# Nanobody substitutions at the interface with a DUF2185 domain-containing protein

The target was a DUF2185 domain-containing protein from Pseudomonadota.

Target sequence, possibly a single domain: MLWKFEDPQNVAVFVNRRAIQDGGWIARVVHDDDDGAWQFHAHGSEEVDEKDIMILSLRNIVKKDSTIMQLADLPYGWHAWRETKSSPWKRGKRV

Starting nanobody, numbered sequentially along the chain: EVQLVESGGGLVQPGGSLRLSCAASGRTSILNGMGWFRQAPGQEREFVALIQLDIDFTDYSDSAKGRFTISRDNAKNTVYLQMNSLKPEDTGVYFCAAQDLNNYKKLYWGQGTQVTVSS

The two are predicted to dock like this:
């Protein structure tokens, strides 16, 4: 796999467990402006329980969903989203 | 406040085993999950393994899967990393980390324990 992120494959990222558990998929990605952390969020309600947020390696996220590699150039402070698992990623600056 | 103290590091030959311990003290009820990270000289700190404290969930990096096992002893507020079949590339400082229950970006870190795998 051709790694496109500036971040190493084994960097720790934040993921909502519902995005990687049975039937889940990643619907939204955030590249935080304050510390450059990556967040991966599930499809569904915008209600987020912080207890659902786990740490995984970025490599494991990309293995789960290879379309994440398309977001390697997402700037600090931007986010990306899609309406379905097969939809193209949209991106914008987070306000 | 929360304190994490690692132990169990050392020098071991390739193919050997080590068991790391991370004892948590202080306000441990505010912790969501605990895990292990490692850092080799000149490298960024990398995820190794994670265990959730409220449910039976574990995860491993690709390099750890099949060789390392994370476990916990809730009575002692201690998390362990059993490392088998160690390789020179496992050399580094191993840090225990714990995630704050109410602020998922807040991590508590231990001081680190050195693991050296060399013949």

All complex structures and effects on binding described here were computed, and none was measured.

## Round 1: G33S, I55Y and D59S

In the starting nanobody, Gly33 in CDR1 had no persistent target contact. In CDR2, Ile55 grazed the target's Arg17, and Asp59 lay against the target's Leu56. Together, G33S, I55Y and D59S were predicted to boost binding, and this variant became the current lead.

Tyr55 rested on the target's Arg17 and Met54, Ser59 hydrogen-bonded to the backbone of the target's Ile55, and Ser33 still had no steady partner. Elsewhere, the binder's Asn32 gained packing against the target's Lys51, while its Asn103 lost a backbone hydrogen bond to the target's Glu50. The broader aromatic surface and the new backbone bond may both have helped, but their contributions could not be separated.

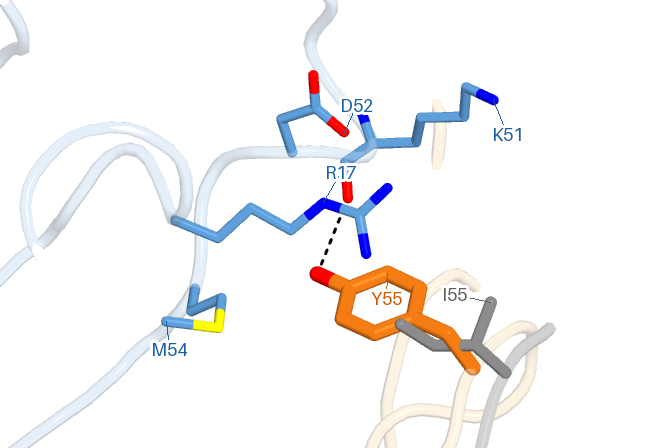
I55Y with the target's Arg17, Lys51, Asp52 and Met54, showing the old side chain in gray, the new one in orange and target residues in blue. In every panel, a dashed line is a polar contact in that particular model; some don't hold up in repeat predictions, and the text doesn't count them.

## Round 2: Y55H, F57G and L101D

The binder's Tyr55 touched the target's Arg17 and Met54, its Phe57 also touched Met54, and its Leu101 in CDR3 leaned on the target's Lys51. Combining Y55H, F57G and L101D was predicted to diminish binding sharply, so the lead was kept. The variant could not be placed reliably on the target. All three substitutions reduced nonpolar surface, a plausible shared cause.

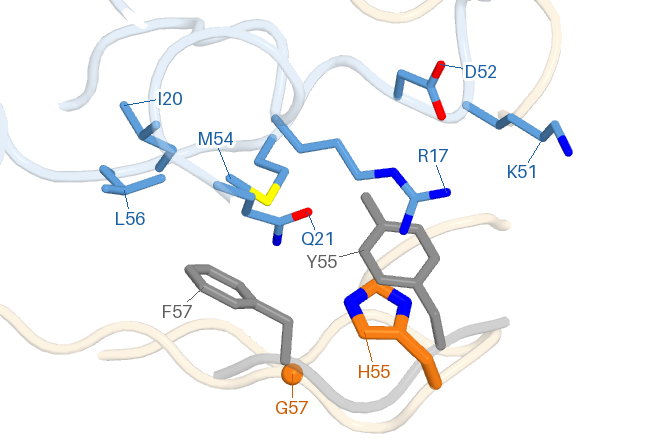
Y55H and F57G, overlaid on the earlier pose, with target residues including Arg17, Ile20, Met54 and Leu56.

## Round 3: N102D

Asn102 in CDR3 made only glancing contact with the target's Glu50. N102D, despite its nearly identical shape, was predicted to diminish binding greatly and was dropped. No dependable binding geometry emerged. The added negative charge was probably repelled by Glu50.

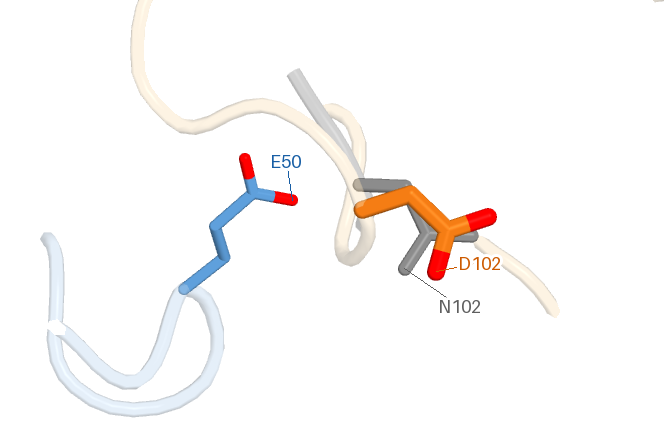
N102D beside the target's Glu50.

## Round 4: S59K

S59K replaced the CDR2 serine that hydrogen-bonded to the backbone of the target's Ile55. Predicted binding fell steeply, and Ser59 was retained. The position of the variant on the target was uncertain. A long, charged lysine was probably unable to reproduce serine's short-range bond to that strand.

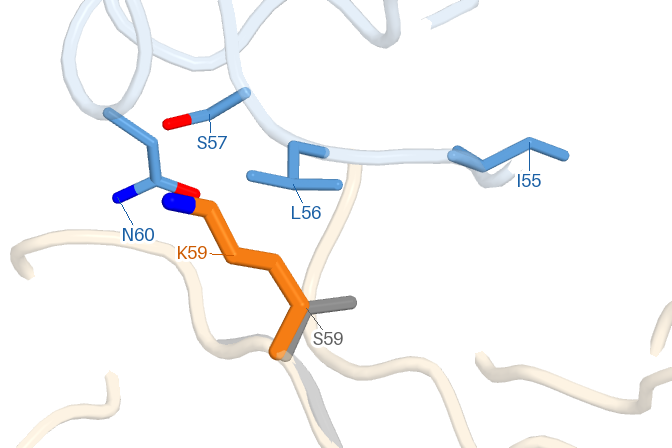
S59K, overlaid on the earlier pose, with the target's Ile55, Leu56, Ser57 and Asn60.

## Round 5: Y104W

Tyr104 in CDR3 sat against the target's Phe14, Glu50 and Ile53. It also hydrogen-bonded to the target's Gln39 and, through its backbone, to Glu50. Y104W was predicted to diminish binding severely and was not carried forward. No well-defined complex was obtained, and the larger indole ring may have been too bulky for this site.

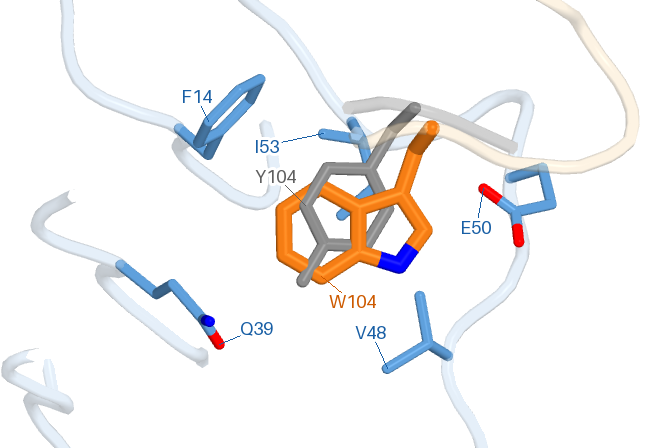
Y104W among the target's Phe14, Gln39, Val48, Glu50 and Ile53.

## Round 6: F57I

Phe57 in CDR2 lay against the target's Met54. F57I was predicted to diminish binding, though less drastically than the other losses so far, and the lead stood. This variant also lacked a reliable placement. Isoleucine is hydrophobic but shorter and branched, so it probably covered the methionine less well than a flat ring did.

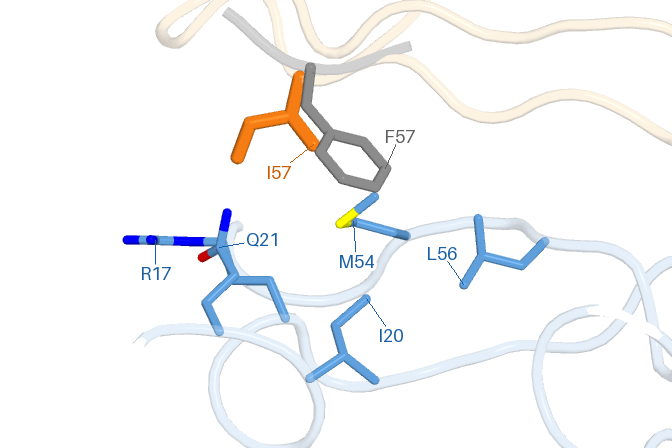
F57I with the target's Arg17, Ile20, Gln21, Met54 and Leu56.

## Round 7: N32F

Asn32 in CDR1 rested against the target's Lys51 and hydrogen-bonded to its backbone. With N32F, predicted binding was greatly diminished, and asparagine stayed. The complex was left poorly defined. Phenylalanine has no side-chain hydrogen-bonding group and may have crowded the backbone that the amide had engaged.

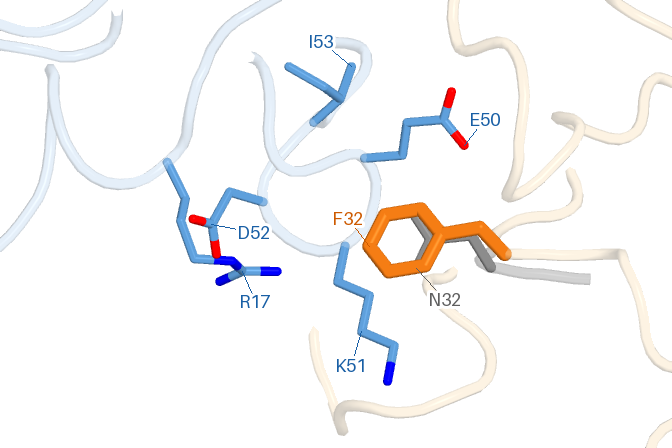
N32F near the target's Glu50, Lys51, Asp52 and Ile53.

## Round 8: Q99Y

Gln99 in CDR3 hydrogen-bonded to the backbone of the target's Ile53 and touched the target's Ile55. Q99Y was set aside after it was predicted to diminish binding heavily. No trustworthy arrangement was found. Tyrosine can donate a hydrogen bond, but its rigid ring probably could not put the hydroxyl where glutamine's flexible chain had put the amide.

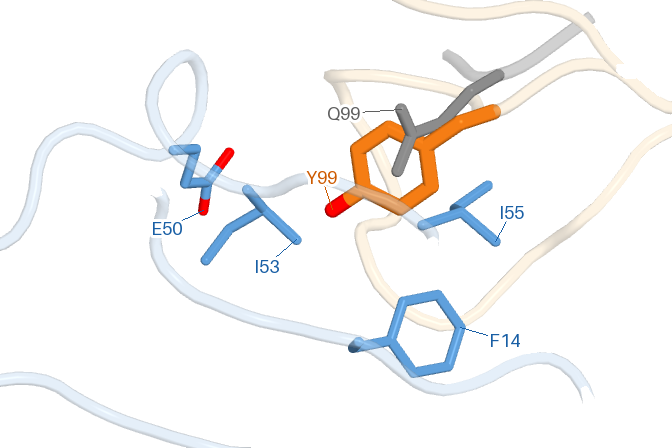
Q99Y with the target's Phe14, Glu50, Ile53 and Ile55.

## Round 9: N32K, N102K and L107W

The binder's Asn32 engaged the side chain and backbone of the target's Lys51, while Asn102 and Leu107 in CDR3 only brushed the target's Glu50 and Ile55, respectively. N32K, N102K and L107W together were predicted to diminish binding sharply, and none was kept. The variant had no reliable orientation. Placing a lysine beside the target's Lys51 at the expense of the amide was a plausible cause, although the other substitutions may have contributed.

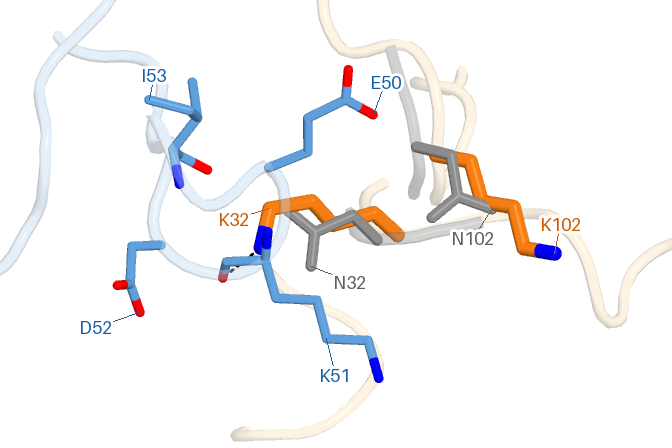
N32K and N102K with the target's Glu50, Lys51, Asp52 and Ile53.

## Round 10: L50I, S59G and L107I

All three original binder residues met the target's Ile55: Leu50 in CDR2 by packing, Ser59 by a hydrogen bond to its backbone, and Leu107 only marginally. L50I, S59G and L107I brought a large drop in predicted binding, leaving the lead unchanged. No dependable complex was modelled. Glycine removed the serine hydroxyl and the isoleucines changed the nonpolar shape near the same strand, so no single cause could be identified.

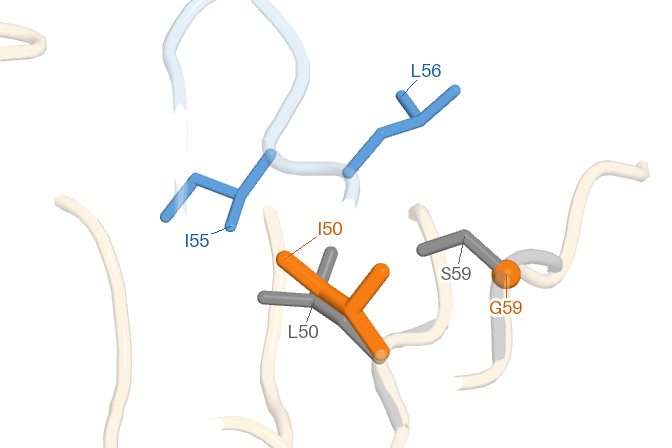
L50I and S59G, overlaid on the earlier pose, with the target's Ile55 and Leu56.

## Round 11: N102H

N102H replaced the CDR3 asparagine that skimmed the target's Glu50. Predicted binding was essentially unchanged, and the lead kept Asn102. Histidine made similarly faint contact with Glu50, while elsewhere the binder's Lys65 came close to the like-charged Lys63 of the target. Position 102 appeared peripheral enough to accept a ring that brought no negative charge.

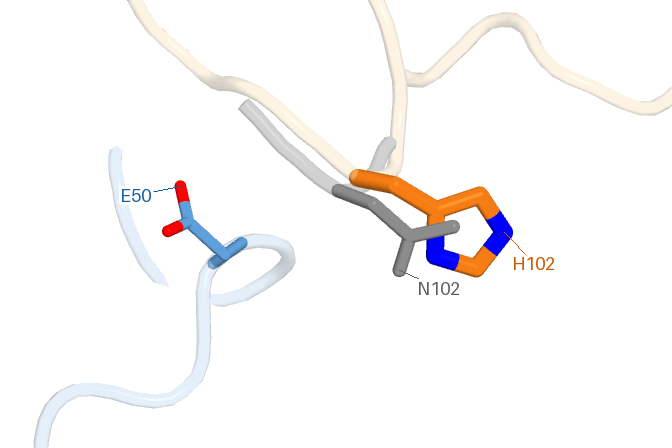
N102H beside the target's Glu50.

## Round 12: S59M

S59M exchanged the binder's hydroxyl, bonded to the backbone of the target's Ile55, for a flexible nonpolar chain. It was predicted to diminish binding greatly and was discarded. The variant could not be positioned with confidence. Because uncharged methionine fared as poorly as lysine, excess length or loss of the hydrogen bond seemed a likelier cause than charge alone.

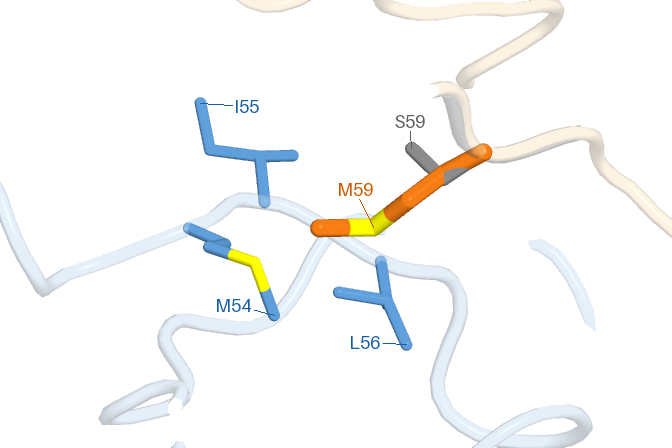
S59M, overlaid on the earlier pose, with the target's Met54, Ile55 and Leu56.

## Round 13: Y104G

Y104G removed the CDR3 side chain that contacted the target's Phe14, Gln39, Glu50 and Ile53. A severe loss of binding was predicted, so the lead remained as it was. No clear binding mode was found. Glycine probably left the site empty and may also have loosened the loop.

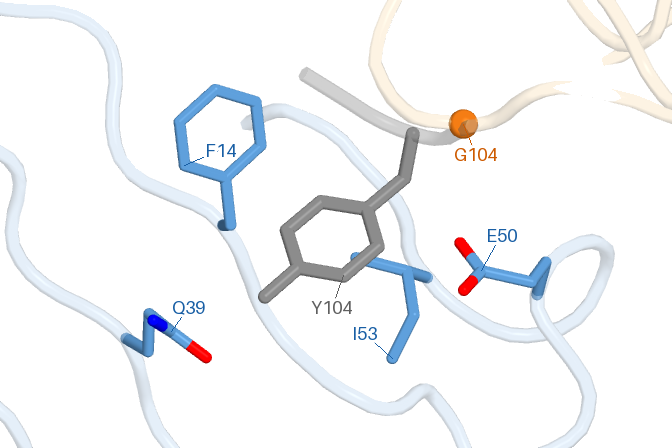
Y104G, overlaid on the earlier pose, with the target's Phe14, Gln39, Glu50 and Ile53.

## Round 14: Y104F

The binder's Tyr104 hydrogen-bonded to the target's Gln39 while its ring lay against Phe14, Glu50 and Ile53. Y104F, which deleted only the hydroxyl, was predicted to boost binding and became the current lead.

Phe104 preserved the ring contacts and the backbone hydrogen bond to Glu50, and now packed against Gln39. The site therefore seemed to depend on the six-membered ring. The hydroxyl's bond may not have repaid the cost of taking a polar group out of water.

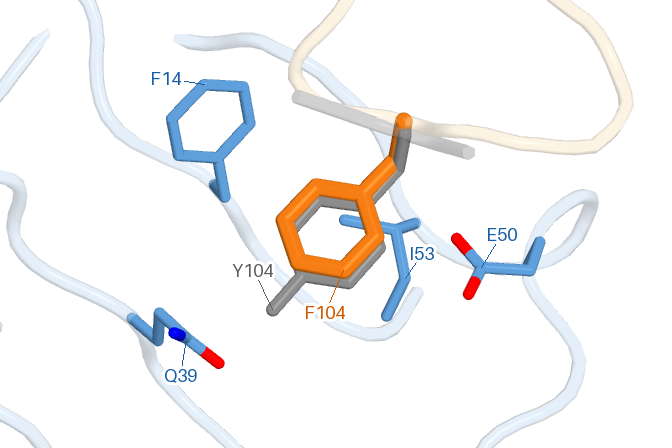
Y104F among the target's Phe14, Gln39, Glu50 and Ile53.

## Round 15: F104K

The binder's Phe104 nestled among the target's Phe14, Gln39, Glu50 and Ile53. F104K was predicted to diminish binding steeply, and phenylalanine was retained. The resulting complex was unreliable. Any attraction between lysine and Glu50 apparently could not make up for losing the ring and placing a charge beside nonpolar residues.

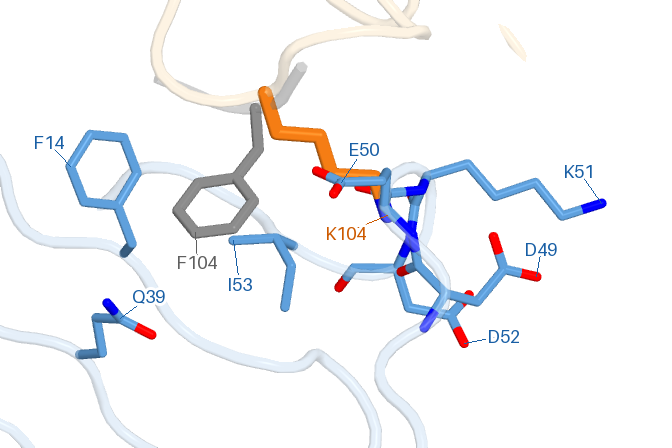
F104K, overlaid on the earlier pose, with target residues including Phe14, Gln39, Glu50 and Ile53.

## Round 16: N102Y

The binder's Asn102 still had only marginal contact with the target's Glu50. N102Y left predicted binding about the same and was not adopted. Tyrosine likewise just grazed Glu50. Together with the histidine and aspartate results, this suggested that added size mattered little here, whereas negative charge did.

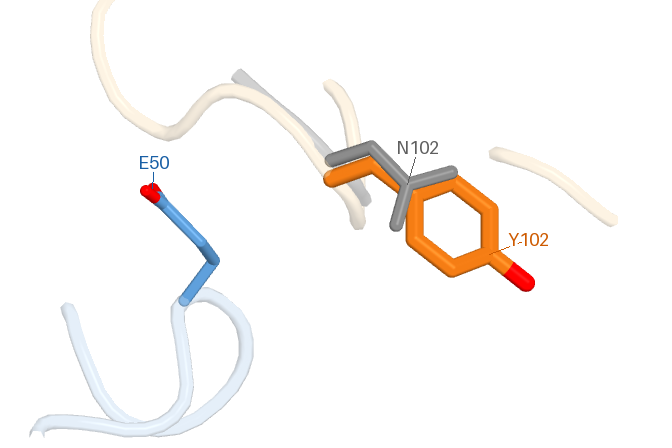
N102Y beside the target's Glu50.

## Round 17: Q52F, S59I and K105M

In CDR2, Gln52 touched the target's Met54 and Ser59 bonded to the backbone of the target's Ile55. Lys105 in CDR3 lay against the target's Phe14 and formed salt bridges with its Asp32, Asp34 and Asp35. Q52F, S59I and K105M were jointly predicted to diminish binding greatly, and the lead was kept. No reliable placement emerged. Methionine could not pair with the aspartates, but losing Ser59 had already been costly on its own, so the effect could not be assigned to position 105.

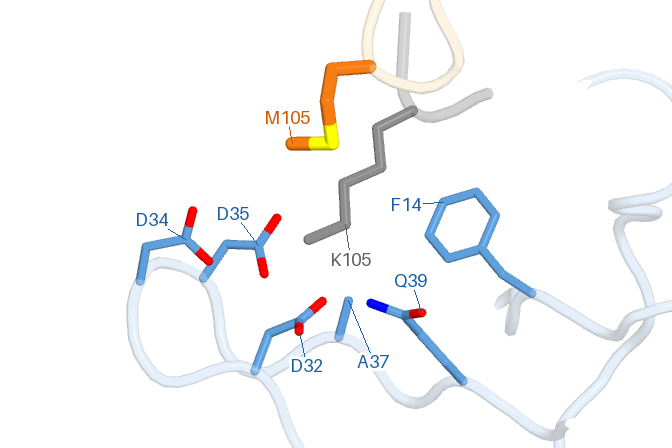
K105M, overlaid on the earlier pose, with target residues including Phe14, Asp32, Asp34 and Asp35.

## Round 18: F57W, S59D and K105L

The binder's Phe57 covered the target's Met54 and Leu56, Ser59 bonded to the backbone of the target's Ile55, and Lys105 contacted the target's Phe14 and aspartate cluster. Predicted binding dropped sharply with F57W, S59D and K105L, and all three were dropped. The binding geometry was again uncertain. Aspartate at 59 had been compatible with a complex in the starting design, which pointed tentatively to the lost positive charge or the bulkier ring.

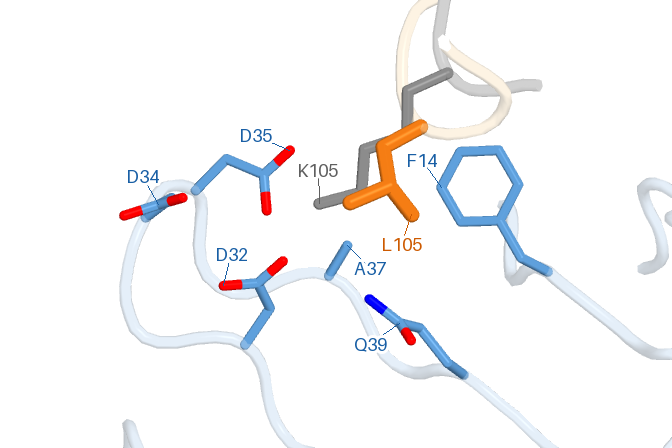
K105L with the target's Phe14, Asp32, Asp34, Asp35, Ala37 and Gln39.

## Round 19: L50F

Leu50 in CDR2 lay against the target's Ile55. L50F was predicted to boost binding greatly and became the current lead. Phe50 touched the same residue, so the contacts alone did not explain the size of the gain. The larger, flatter side chain may have filled the space over the isoleucine more completely.

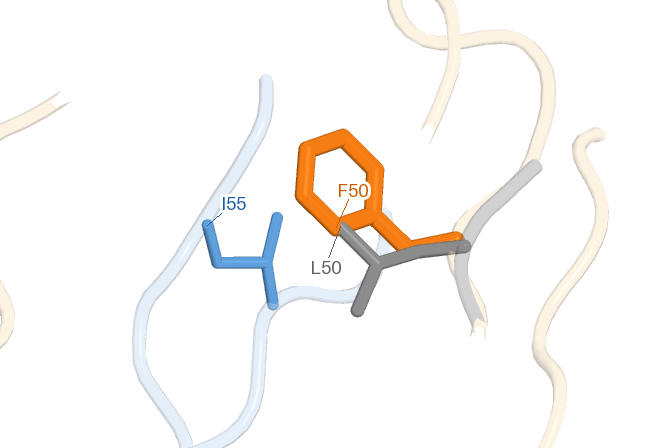
L50F beside the target's Ile55.

## Final design and interface preferences

The round 19 variant was the best overall, carrying G33S, L50F, I55Y, D59S and Y104F. Its interface was modelled with confidence, and it was predicted to bind far better than the starting nanobody.

Final sequence: EVQLVESGGGLVQPGGSLRLSCAASGRTSILNSMGWFRQAPGQEREFVAFIQLDYDFTSYSDSAKGRFTISRDNAKNTVYLQMNSLKPEDTGVYFCAAQDLNNFKKLYWGQGTQVTVSS

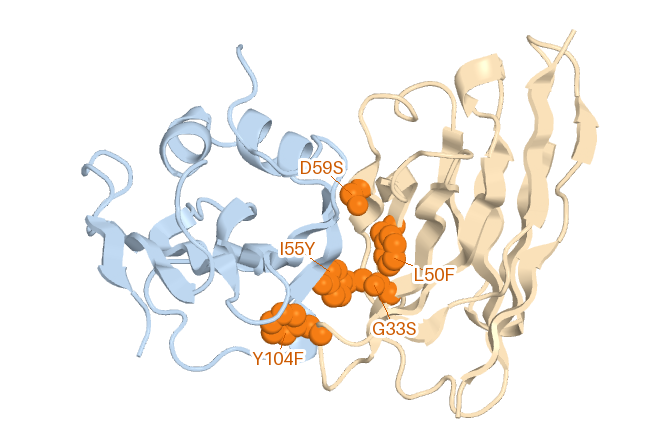
The whole final complex, with the target in pale blue, the binder in pale orange and side chains that differ from the start as orange spheres.

The predictions favored a binder that covered the target's Ile53 to Ser57 strand with aromatic rings and bonded to its backbone. Phenylalanine suited binder position 50, over the target's Ile55, and position 57, over the target's Ile20, Met54 and Leu56. Tyr55, introduced only in combination, covered the target's Arg17 and Met54. The binder's Asn32, Ser59 and Gln99 supplied hydrogen bonds to the target backbone, and every bulkier replacement of these polar residues was disfavored.

At binder position 104, the site formed by the target's Phe14, Gln39, Glu50 and Ile53 favored phenylalanine over tyrosine and strongly disfavored tryptophan, glycine and lysine. The binder's Lys105 matched the target's Asp32, Asp34 and Asp35, although it was never changed alone. Untested framework residues completed the modelled interface, including Phe37 and Phe47 against the target's Ala12 and Asp62 paired with the target's Arg59 and Lys63. Binder position 102 tolerated histidine or tyrosine, but the predictions argued against a negative charge there, next to the target's Glu50.